Target, a DinB family protein from a Flavobacteriales bacterium: MKNKRANAMTGSLILSLQRHQQVFAGLFANVSRDQINWRSERGKWNMLEAVCHLLDEEREDFRARVKSILDDPTQPLPPIDPEGWVITRKYAEQDFDITVTGFLNERETSVAWLKSLKDPQWDNTYQHPKLGPMSARLFLTNWVAHDLLHIRQITRMHYQYLAANTDISLDYAGKW

Starting design, a 74-residue minibinder: MSKFEQLAAWFFALLGGEDDLSGAQLEVRDKYWHRFWAFVMNAAAEEGAKMSDEEFMRQARELRDEFREELARN

The site combines a helical face of the target, including H53, F139, H146, L149 and H150, with a loop around P79 and a strand-and-loop segment from Y126 to M134. The binder lays its second helix across this surface, while its first and fourth helices meet target L131. All structures and binding outcomes here are computed, not measured in a laboratory. Each step edits the best design so far, called the template, and is compared with it.

## Step 1: H34E

Versus the template, here the starting design, the H34E variant is predicted to be the weaker binder. Binder H34, in the second helix, rests against target W45 and H53 and hydrogen bonds to H53 and H150. With glutamate there, the model cannot place the binder reliably, so no new contacts explain the loss. The edit is dropped.

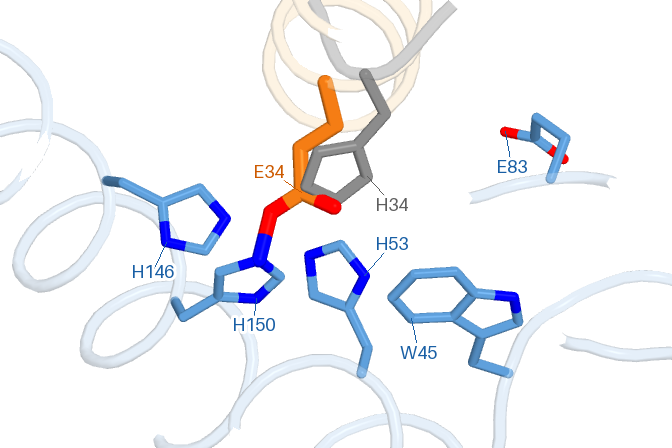
H34E with target W45, H53, E83, H146 and H150, showing the old side chain in gray, the new one in orange and the target's residues in blue. In every panel, a dashed line is a polar contact in that particular model; a bond that most other predictions lack is treated as absent in the text.

## Step 2: E18D + A44G

Here is the call for E18D + A44G: predicted binding is up. Binder E18, in a loop, only grazes target R152, and D18 makes no lasting contact. Binder A44, in the second helix, lies against target Y126, H128 and P129, whereas G44 hydrogen bonds through its backbone to Y126 and to the backbone of L77.

Binder M41 also gains contact with target H128, although the first helix loses some packing and binder E27 loses its salt bridge to target R156. Removing a methyl group may let the backbone approach more closely, but neither edit is tested alone. Both enter the template.

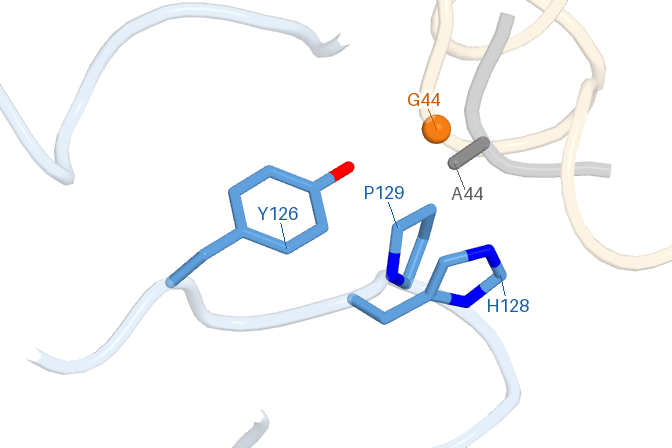
A44G with target Y126, H128 and P129.

## Step 3: K3E + H34E + D53Y

Status of K3E + H34E + D53Y: predicted affinity is greatly improved over the template. Binder position 3 touches target L131 with either side chain. In the fourth helix, D53Y trades a salt bridge with target K130 for packing against it. Binder H34 by now only brushes target E83, while E34 hydrogen bonds to target H53, H146 and H150. The first helix also recovers its lost packing.

A carboxylate is a good acceptor for histidine donors, which may outweigh the like charge of nearby target E57. Yet H34E alone is unfavorable in step 1, so its value seems to depend on the other edits present. All three edits are carried forward.

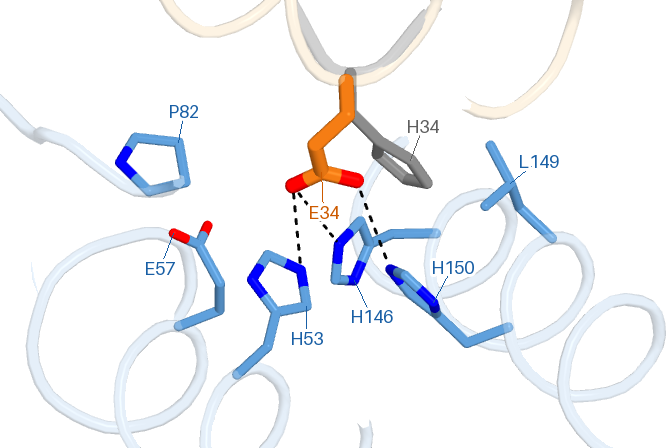
H34E, with the old binder laid onto the new pose, beside target H53, E57, H146 and H150.

## Step 4: A45K

On the matter of A45K, predicted binding suffers badly. Binder A45, in the loop just after the second helix, sits against target P79. The lysine variant has no dependable pose. A long, charged side chain may simply not fit where a methyl group meets the proline ring. A45 stays.

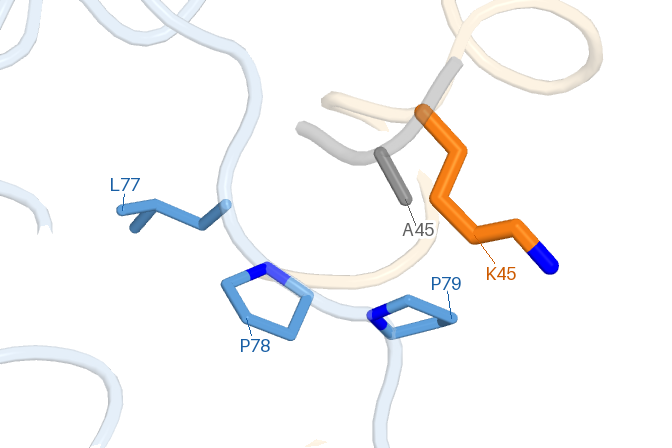
A45K with target L77, P78 and P79.

## Step 5: E34K

When E34K is introduced, the modelled complex with the target is weaker. Binder K34 lies along target W45, H53 and P82 and keeps a hydrogen bond to H150, but the bonds to H53 and H146 are gone. Binder W33 also comes away from target H146 and L149. Removing the like charge near target E57 apparently does not pay for these losses, and E34 stays.

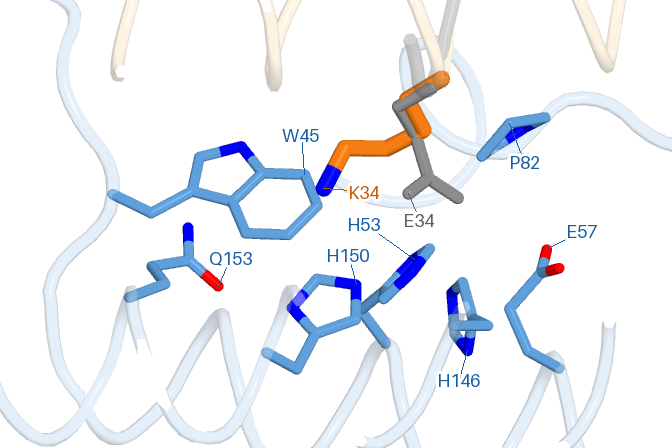
E34K with target W45, H53, P82, H146 and H150.

## Step 6: G23M + A24T + E34N

Versus the template, G23M + A24T + E34N is predicted to be a far weaker binder. Binder G23 and A24, early in the second helix, skim target R156, and both edits add bulk there. Asparagine at 34 is shorter than glutamate and uncharged, so it may serve the target histidines poorly. The pose is too uncertain to show which edit matters, and none is kept.

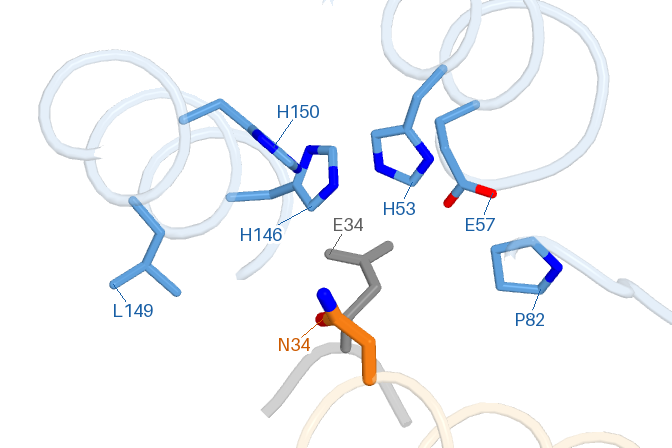
E34N with target H53, E57, H146 and H150.

## Step 7: E34Q + S52T + F56M

Here is the call for E34Q + S52T + F56M: predicted binding is sharply down. In the template, binder S52 is a loop residue at the fringe of target K130, and binder F56 covers target K130 and L131. Methionine gives up that flat aromatic surface, while glutamine at 34 keeps the reach of glutamate without its charge. Either could matter, but no reliable pose emerges and the edits are not separated. The template is unchanged.

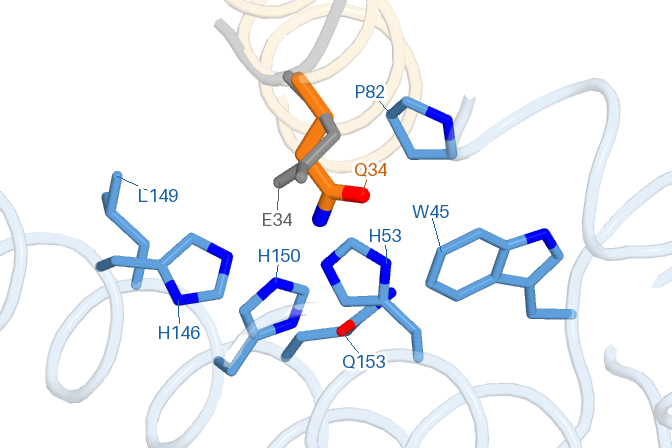
E34Q with target H53, H146 and H150.

## Step 8: E34R

Status of E34R: predicted affinity is greatly diminished versus the template. Binder R34 leaves the target histidines to lie against target W45 and form a salt bridge with E83. As with lysine, binder W33 loses its hold on target H146 and L149. The new salt bridge appears to be a poor exchange for the glutamate's hydrogen bonds, so the edit is dropped.

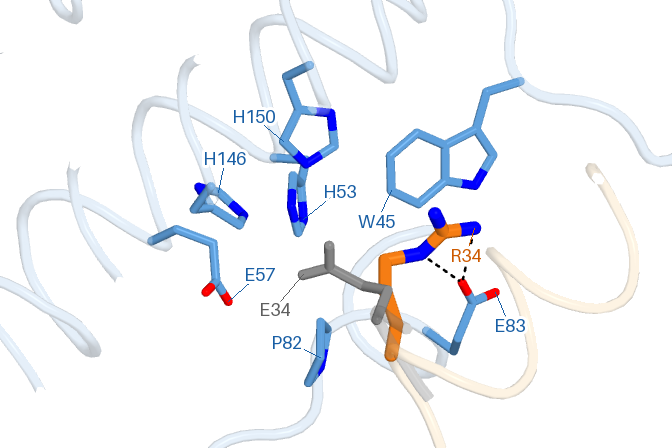
E34R with target W45, H53, E83, H146 and H150.

## Step 9: A49V

On the matter of A49V, predicted binding is essentially unaffected. Binder position 49, in the third helix, touches target P129 and hydrogen bonds through its backbone to K130, with either side chain. Elsewhere, binder L26 gains contact with target R152 and binder M41 loses target M134. The larger valine seems to be accommodated without adding anything useful, and the template keeps A49.

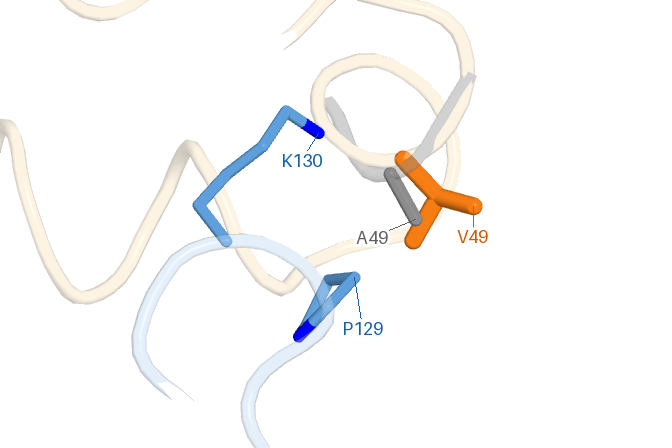
A49V with target P129 and K130.

## Step 10: M51Q

When M51Q is introduced, the modelled complex is tighter. Binder position 51, in the loop before the fourth helix, makes the same backbone hydrogen bond to target K130 before and after. Binder E27 gains packing against target K44, while binder M41 loses target M134. These contacts do not clearly explain the gain, though a polar side chain may suit this loop better than methionine. Q51 joins the template.

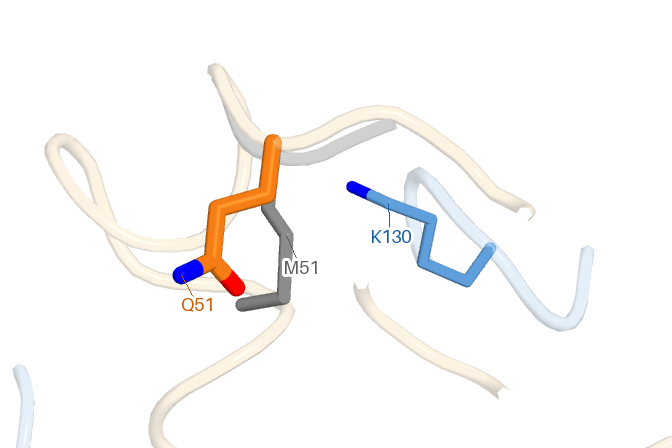
M51Q with target K130.

## Step 11: E27W + E34Y

Versus the template, E27W + E34Y is expected to be a much weaker binder. Binder E27, in the second helix, forms salt bridges with target K44 and R156, and binder E34 engages the target histidines. Both edits put a bulky, neutral ring in place of a carboxylate with polar partners. That is a plausible cause, but the variant cannot be placed with confidence and the edits' shares are unknown. Both are dropped.

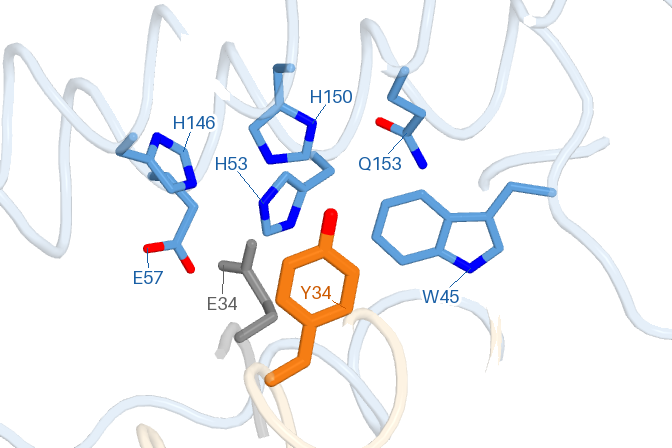
E34Y with target W45, H53, H146 and H150.

## Step 12: S22T + R35K + F67L

Here is the call for S22T + R35K + F67L: predicted binding is about flat. Binder loop position 22 grazes target K175 with either residue, and position 67, in the fourth helix, stays clear of the target. In the second helix, K35 preserves the packing and salt bridge that R35 makes with target E83, suggesting that either positive side chain will do. The template is retained.

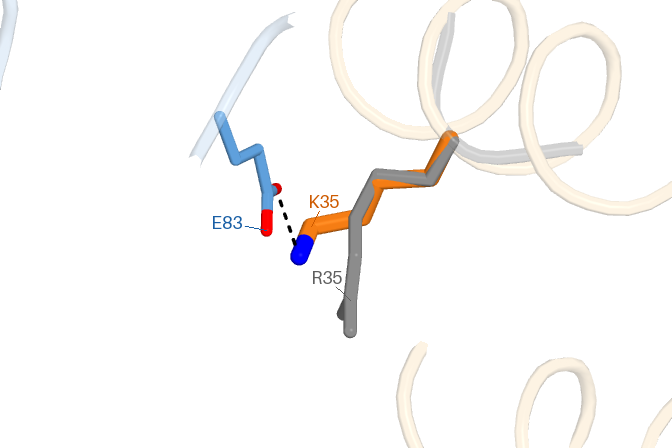
R35K with target E83.

## Step 13: R35K + G44A + Q51M

Status of R35K + G44A + Q51M: predicted affinity is diminished versus the template. Binder K35 again pairs with target E83, and M51 keeps the backbone bond to target K130. Binder G44 has been making backbone hydrogen bonds to target Y126 and H128, which A44 replaces with packing on Y126, H128 and P129.

Since R35K appears harmless in step 12, the two reversions are the likelier causes. Step 10 already favors glutamine at 51, so the loss cannot be pinned on G44A. None of the edits is kept.

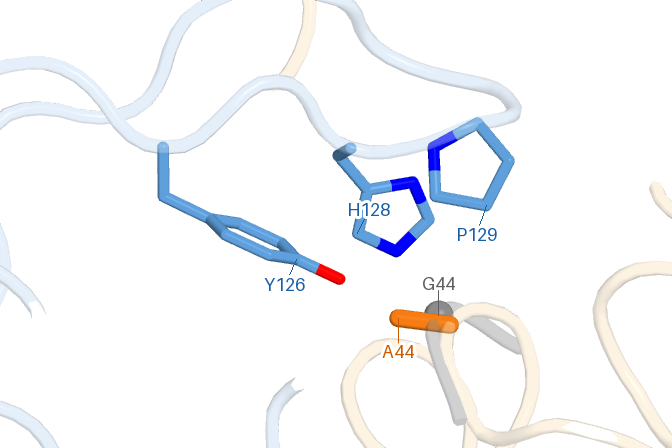
G44A with target Y126, H128 and P129.

## Step 14: S2L + D30H + A43K

On the matter of S2L + D30H + A43K, predicted binding suffers heavily. Binder S2 lightly touches target P133. In the second helix, D30 rests on target L149 and forms a salt bridge with R152, while A43 lies at the edge of target H128, P129 and K130. Histidine removes the negative charge facing R152, and lysine adds bulk and positive charge near K130. With no trustworthy pose, both explanations remain conjecture. The template stands.

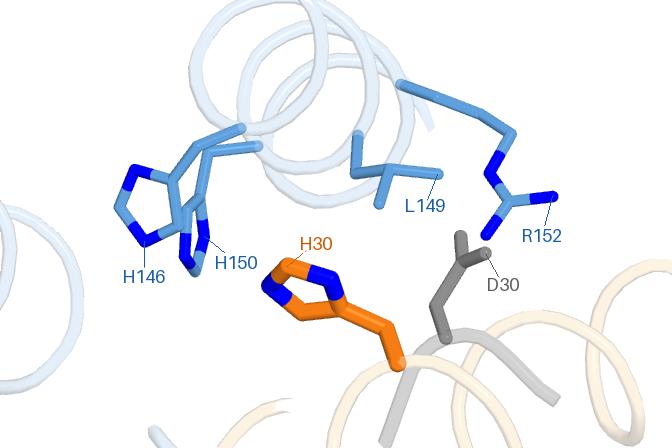
D30H with target H146, L149, H150 and R152.

## Step 15: E34H

When E34H is introduced, the modelled complex is far weaker. The edit restores the starting residue at binder position 34, removing the carboxylate that bonds to target H53, H146 and H150, and the model no longer settles on a pose. This single edit shows that the template's predicted binding depends on E34, even though the starting design favors histidine. E34 stays.

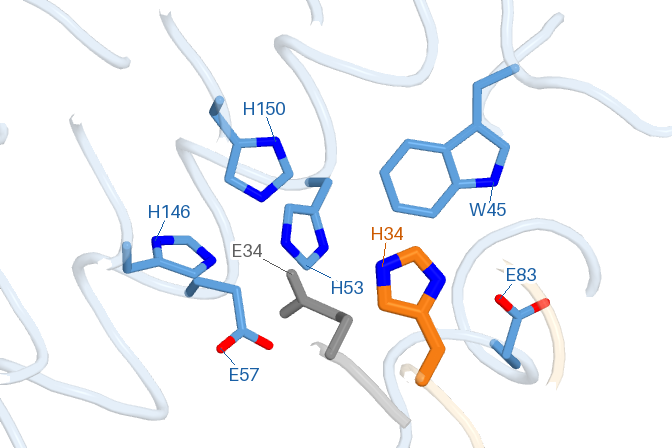
E34H with target H53, E57, H146 and H150.

## Step 16: E34L + R35L

Versus the template, E34L + R35L is predicted to bind much more weakly. Binder L34 lies against target W45, H53 and P82 but offers no side-chain hydrogen bonds. Binder L35 still touches target E83, without the salt bridge, and binder W33 loses target N142 and H146. Nonpolar contact seems unable to replace the polar pairing here, although the two edits are not separated. Both are dropped.

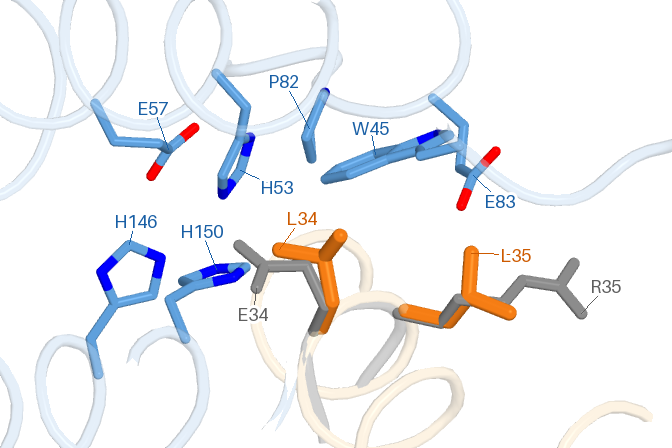
E34L + R35L with target W45, H53, P82, E83, H146 and H150.

## The final design and what the target favors

The best design is the one from step 10, carrying K3E + E18D + H34E + A44G + M51Q + D53Y. It is predicted to bind far better than the start, with a confidently modelled interface.

Final sequence: MSEFEQLAAWFFALLGGDDDLSGAQLEVRDKYWERFWAFVMNAGAEEGAKQSYEEFMRQARELRDEFREELARN

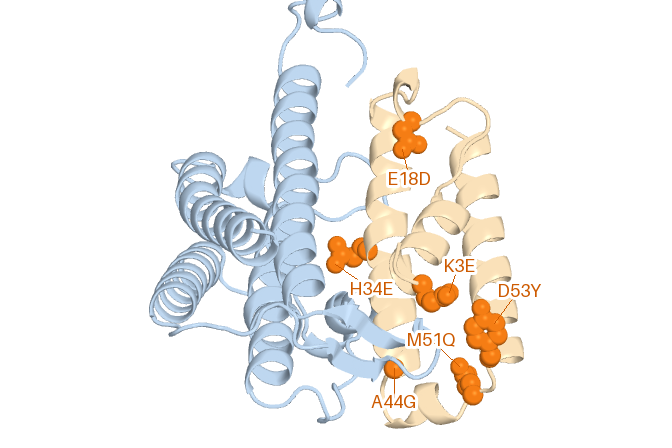
The whole final complex, with the target in pale blue, the binder in pale orange and the side chains that differ from the start as orange spheres.

The predictions most clearly favor glutamate at binder position 34, facing target H53, H146 and H150, once the rest of the binder supports that pose. Lysine, arginine and histidine each do worse there, as do the combinations containing asparagine, glutamine, tyrosine or leucine. The like charge of target E57 appears tolerable.

Around this position, the favored design pairs binder E27 with target K44 and R156, binder D30 with target R152, and a positive side chain at 35 with target E83. Removing these charges is unfavorable in the combinations tried, though none is tested alone.

The modelled nonpolar contact comes from binder W33 on target H146 and L149, W37 on target F62 and F139, and M41 on target I80 and F139. Binder F4, L7, V40 and F56 gather around target L131, and binder Y53 lies on target K130. Most of these positions are never varied, so their support is structural only.

Near target P79 and the Y126 to K130 segment, the predictions favor small residues and backbone hydrogen bonds: alanine at binder 45 and, less certainly, glycine at 44. Glutamine is preferred to methionine at binder 51, and 49 accepts alanine or valine. The edits most clearly disfavored are lysine at 45 and those that give up the carboxylate at 34.